# Recognition of ribosomal protein bL28 by a nanobody

A site built from strands, loops and a helix confronts a binder with mixed chemistry: nonpolar side chains favor burial, while backbone groups and charges give up water readily only when offered another partner. The large ribosomal subunit protein bL28 of Zymomonas mobilis subsp. mobilis posed this problem for a nanobody (VHH).

Target sequence: MSRICELTGKGRQVGNNVSHANNRTKRTFLPNLQNVTLISDALGKGVTLRVSTHGLRSVEHVGGLDNWLLKTKNEKLSTRALKVKREVAKKLAAA

Starting nanobody: EVQLLESGGGEVQPGGSLRLSCAASGFSVSDYYMSWYRQAPGKQREWVSTINDRGSWYYAESVKGRFTISRDNAKNTLYLQMSSLRAEDTAVYYCAAIDARRAIIYLLREEDYDYWGQGTLVTVKP

The two are predicted to dock like this:
């Protein structure tokens, strides 16, 4: 099971819970991931991705997957999202 | 009372075809985004296809070119025509509906659907 946001590539957050008597307790903070289908109008298809709430709200803020991919720097995209971005950019350049 | 009732599932050989139906009652399919989902044994349910209230359709890449979603507004029924079936298409197929007034054009989430059918099993034999 992937614990990585498939839009941004951000994964499991690891934090330490330090107590006065025990400094060895380790806690894992998991992003809130949900499976969603994002529609790409440029590609004429839906892309099903596991995304964090933060990633999803970022897409909502700019009004859709295609716009978000084109505005987002490649280094801030997951491997899956970068592949989709390249398909979208290629499709729009050919138009 | 709202109901979605799938039918048309069964066993088929690889390369074969089936047509699934989802009869809706209690609402008009033309006012809803109508979707097909499927769940293979031991896997999470996955989106297959959607037809929106304006008649535009979208497919998962894995079924594009092989599956056709359609609806018949007079019969209030959603269809999924499946062809070139493969073993990986074996799953329980569910129809689902979300009110077009609540639907987000670019985003389909299982938690947003108002109604789900009980599913129909499709088995593609090896």

Every structure and binding outcome here came from computation rather than experiment. Residues are numbered sequentially along each chain, not by an antibody scheme. Each mutation was made in the working design, the best sequence up to that point, and judged against it.

## 1. Y106A

When Y106A was introduced, the predicted complex was much weaker. In the binder's CDR3 loop, Y106 had formed a backbone-to-backbone hydrogen bond with target I39 and lain against V59, E60, G63 and G64. The mutant could not be placed reliably. Alanine retains the backbone groups, so the missing side-chain surface was probably responsible.

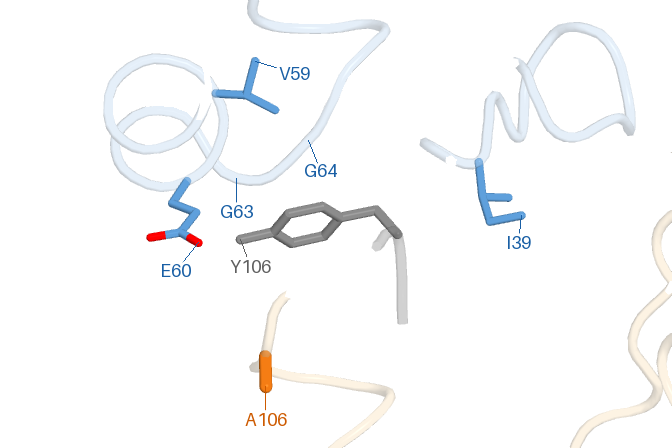
Y106A laid onto the working design's pose, with the old side chain gray, the new one orange, and target I39, V59, E60, G63 and G64 blue. Each close-up shows one of several predicted models, with close polar atoms joined by dashes; a bond that most other predictions lack is treated as absent in the text.

## 2. I105L

Given I105L, binding was expected to diminish. I105 of CDR3 only grazed target I39, yet its isomer left the binding geometry uncertain. So slight a contact did not explain the loss.

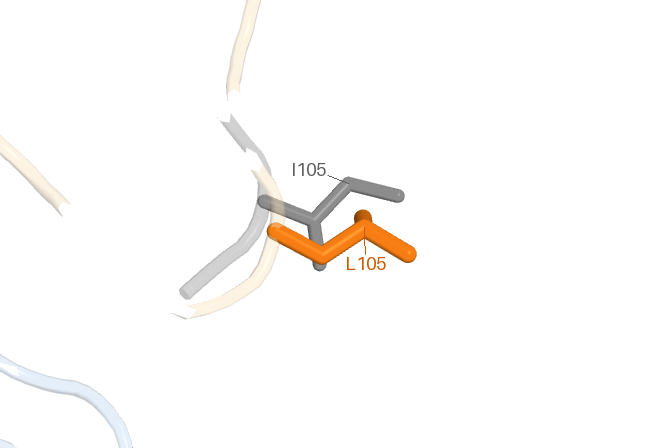
I105L, with no target residue near enough to draw.

## 3. L108Y

L108Y greatly weakened predicted binding. L108 of CDR3 had rested on target T37, their backbones joined by a hydrogen bond. No dependable complex emerged with tyrosine, whose ring may have been too bulky beside this strand.

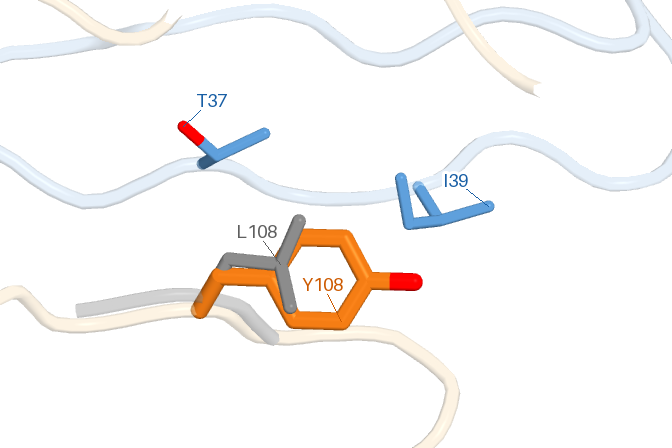
L108Y beside target T37 and I39.

## 4. L108S

After L108S, the modelled binder held the target far more loosely than the working design did. Its placement was unresolved, but a small, polar serine would offer little of the surface that leucine had laid against target T37.

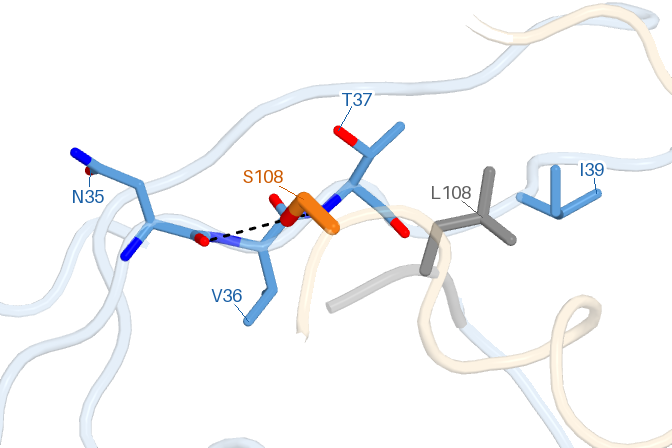
L108S with target N35, V36, T37 and I39.

## 5. Y58L

With Y58L applied, predicted binding was sharply reduced. Y58 of CDR2 had leaned on target I39, and the mutant lacked a convincing orientation. Nonpolar character alone apparently could not replace tyrosine's ring and hydroxyl.

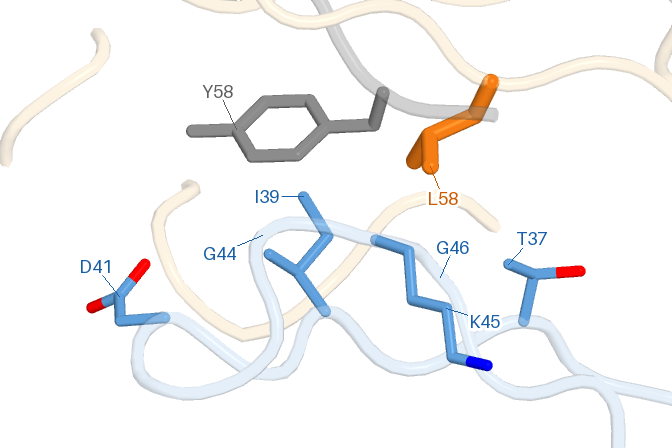
Y58L with target I39, D41, G44 and K45.

## 6. L108I

When L108I was introduced, the computed complex was weaker. The former contacts with target T37 could not be confirmed. Isoleucine is as nonpolar as leucine but branches nearer the backbone, suggesting that shape mattered here.

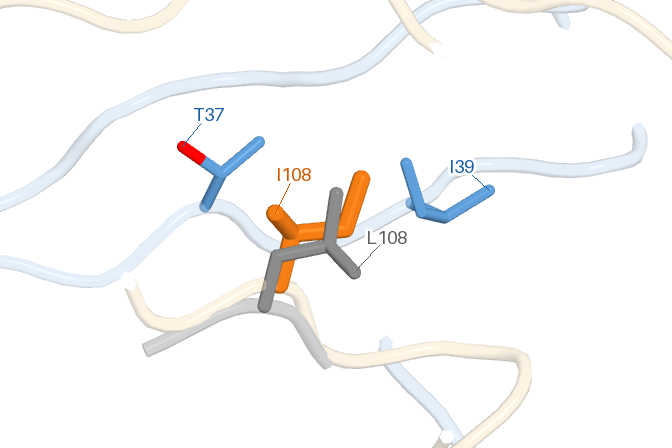
L108I beside target T37 and I39.

## 7. L107N

Given L107N, diminished binding was predicted. L107 of CDR3 had covered a nonpolar patch formed by target V36, L38 and L56. The mutant gave no trustworthy structure, but a polar amide would plausibly suit that patch poorly.

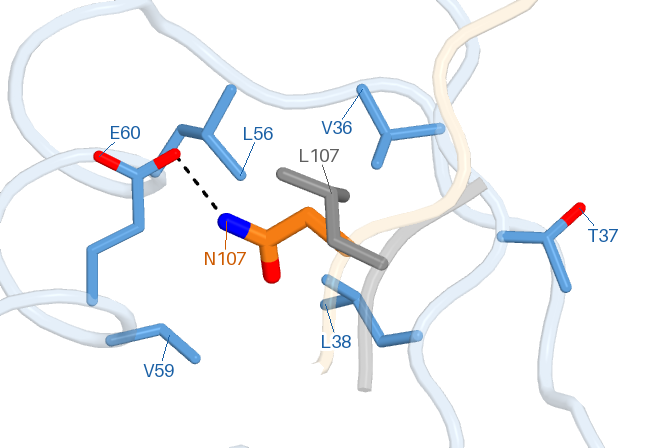
L107N with target V36, L38, L56 and E60.

## 8. R109Y

R109Y severely weakened computed binding. R109 of CDR3 had lain against target V36, whereas tyrosine's contacts could not be established. Arginine's flexibility or charge may have mattered, although that contact did not reveal which.

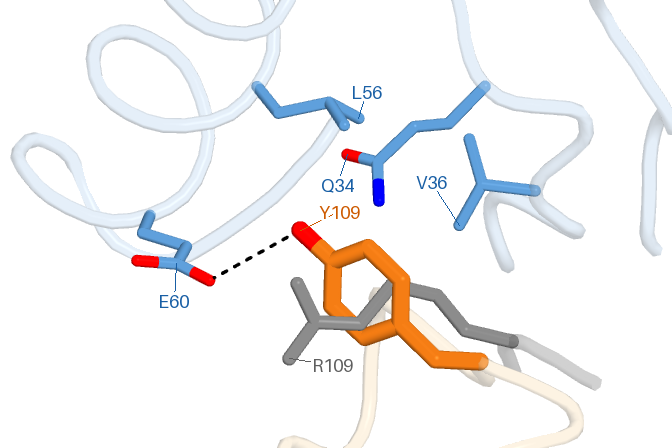
R109Y with target Q34, V36, L56 and E60.

## 9. L108T

After L108T, the binder was predicted to hold on more loosely than the working design. Its arrangement against target T37 became uncertain. Threonine branches early, like isoleucine, and probably reproduced neither leucine's shape nor its nonpolar reach.

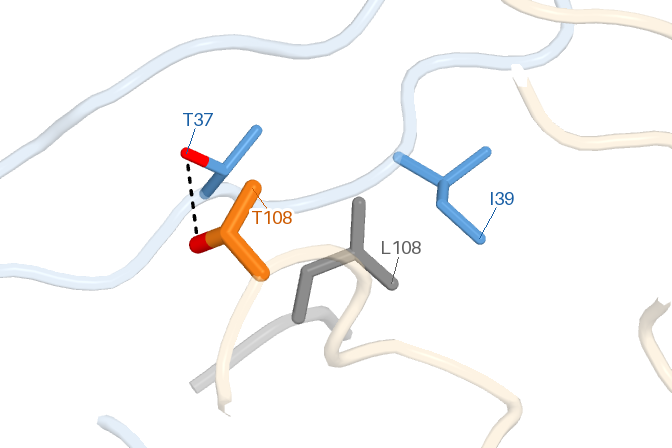
L108T beside target T37 and I39.

## 10. Y106K

With Y106K applied, expected binding was reduced. Lysine might in principle have paired with target E60, but no reliable structure supported this. A flexible chain seemed a poor substitute for a flat ring over target G63 and G64.

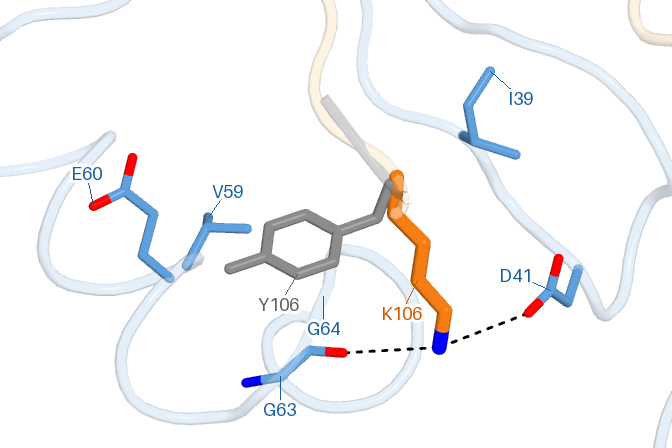
Y106K with target I39, E60, G63 and G64.

## 11. Y106L

When Y106L was introduced, the modelled complex was weaker. Its geometry was also unclear. Together with alanine and lysine, leucine suggested that the backbone exposed at the target's glycines preferred a broad aromatic face.

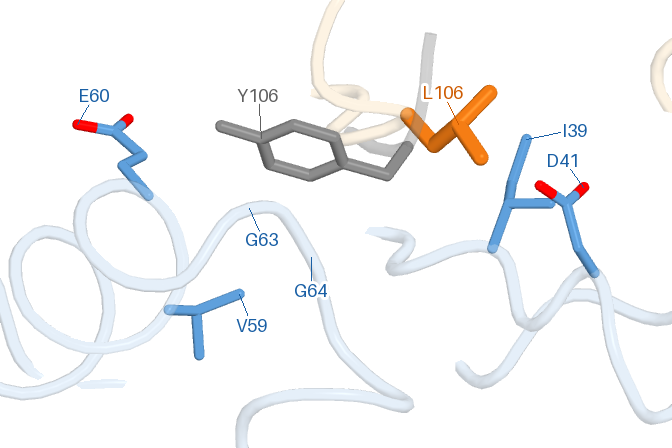
Y106L with target I39, V59, G63 and G64.

## 12. L108N

Given L108N, binding was expected to fall steeply. No credible placement against target T37 remained. Asparagine approximates leucine's shape, which pointed to polarity as the likely cost. The starting sequence was still the working design.

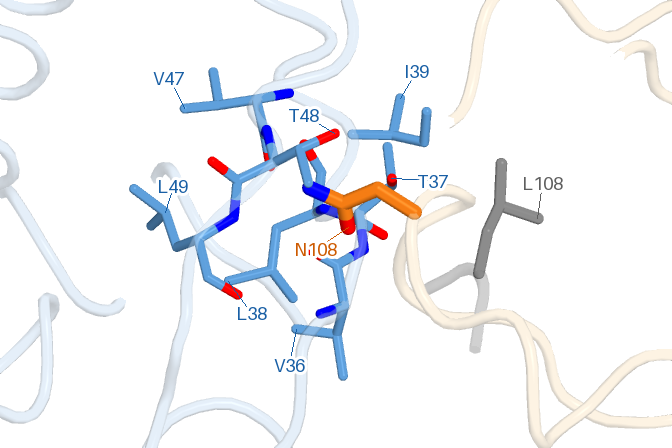
L108N laid onto the working design's pose, with target V36, T37, L38 and I39.

## 13. L107Y

L107Y greatly improved predicted binding and was carried forward. Tyrosine kept leucine's contacts with target V36, L38 and L56, and also reached E60, touching it and forming a hydrogen bond. A nonpolar ring tipped with a hydroxyl seemed well matched to a hydrophobic patch bordered by a carboxylate. The gain came although binder Y106 lost its packing against target V59, and binder L108 its packing against target T37.

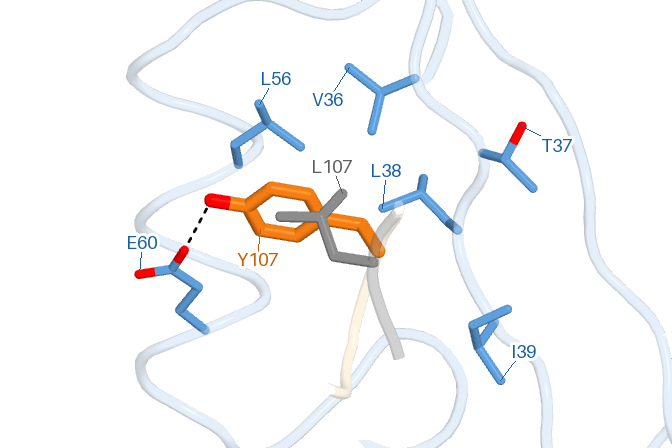
L107Y with target V36, L38, L56 and E60.

## 14. I105R

After I105R, the modelled binder held on more tightly than the working design, and the mutation was kept alongside L107Y. Like isoleucine, arginine only brushed target I39, but elsewhere binder Y58 gained contact with target D41. The benefit may have been indirect, through a small shift in the complex or a side chain better suited to water.

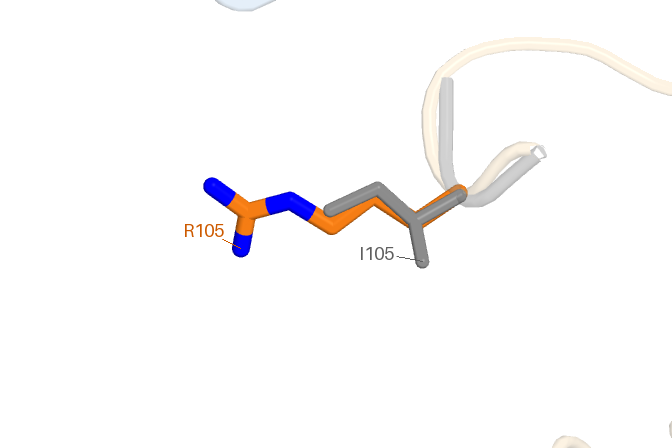
I105R, with no target residue near enough to draw.

## 15. Y58T

With Y58T applied, predicted binding was greatly reduced. In the working design, Y58 now lay against target I39, D41, G44 and K45 and hydrogen-bonded to D41. Threonine retained only the K45 contact, and binder R109 lost a hydrogen bond to target Q34. Although it carries a hydroxyl, threonine was probably too short to span this surface.

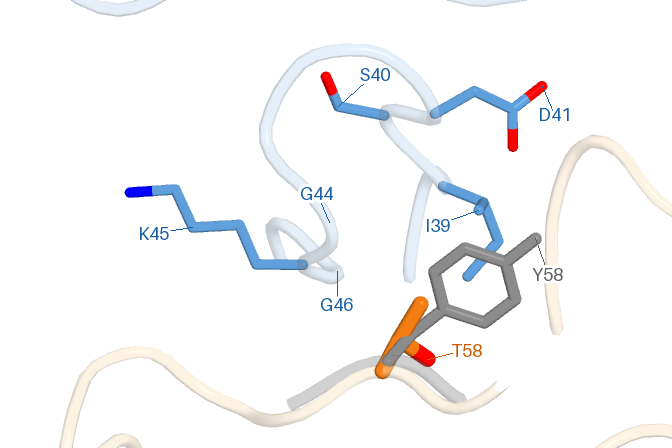
Y58T with target I39, D41, G44 and K45.

## 16. R105K

R105K had essentially no effect on computed binding, and arginine was retained. Both side chains merely skimmed target I39. Their equivalence suggested that a long, positively charged residue sufficed, without any special need for arginine's guanidinium group.

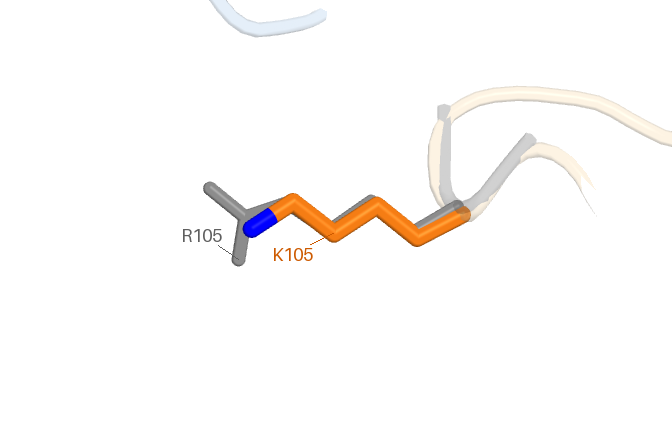
R105K, with no target residue near enough to draw.

## 17. R105L

After R105L, the binder was expected to hold on far more loosely than the working design. The marginal contact with target I39 was unchanged and offered no explanation. Both basic residues had outperformed both aliphatic ones here, consistent with a role for charge or solvation.

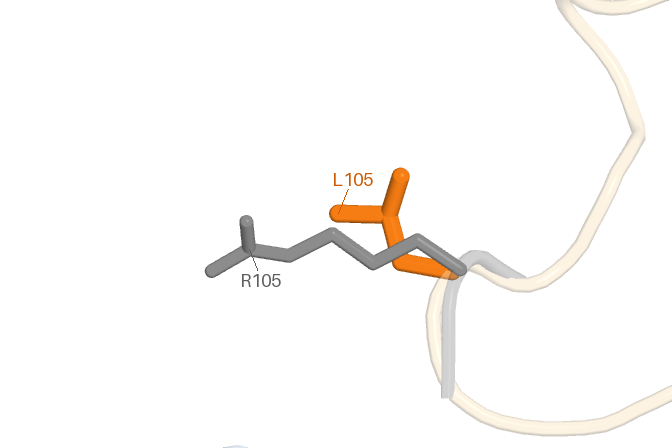
R105L, with no target residue near enough to draw.

## What the target asked of a binder

The best design combined L107Y and I105R. It was predicted to bind far better than the start, with moderate confidence in its modelled interface.

Final nanobody: EVQLLESGGGEVQPGGSLRLSCAASGFSVSDYYMSWYRQAPGKQREWVSTINDRGSWYYAESVKGRFTISRDNAKNTLYLQMSSLRAEDTAVYYCAAIDARRAIRYYLREEDYDYWGQGTLVTVKP

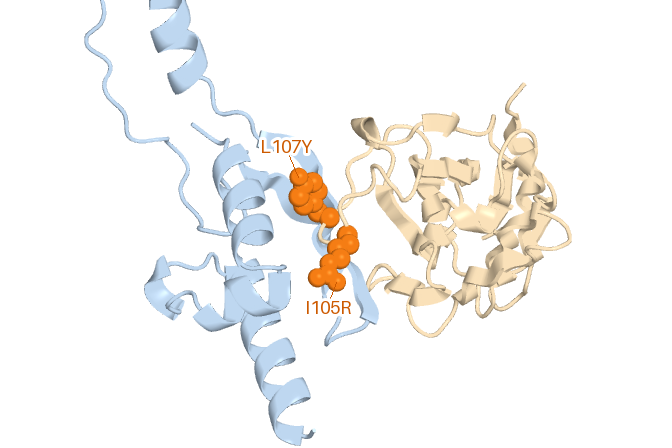
The whole final complex, with the target pale blue, the binder pale orange, and the side chains introduced by I105R and L107Y as orange spheres.

The predictions favored a CDR3 whose backbone, at positions 106 and 108, paired with target I39 and T37. Among the side chains compared, they preferred tyrosine at 106 over the target's glycines, leucine at 108, and arginine at 109 beside target Q34 and V36. At 107 they favored tyrosine on the nonpolar patch, although its hydrogen bond to target E60 was not evident in the final complex. Position 105 did best with arginine or lysine despite scarcely meeting the target.

Outside CDR3, binder Y58 supplied a ring and a hydrogen bond to target D41. Other modelled contacts were never probed by mutation: binder W47 lay on target T37 and G46, binder Y59 paired backbones with target G46, binder E61 formed a salt bridge with target K45, and binder K64 hydrogen-bonded to the backbone of target L43.

The predictions argued against removing the rings at binder positions 58 and 106, and against a small polar residue at 107, an aliphatic one at 105 or tyrosine at 109. At 108, every departure from leucine that was tried, whether in size, branching or polarity, was disfavored.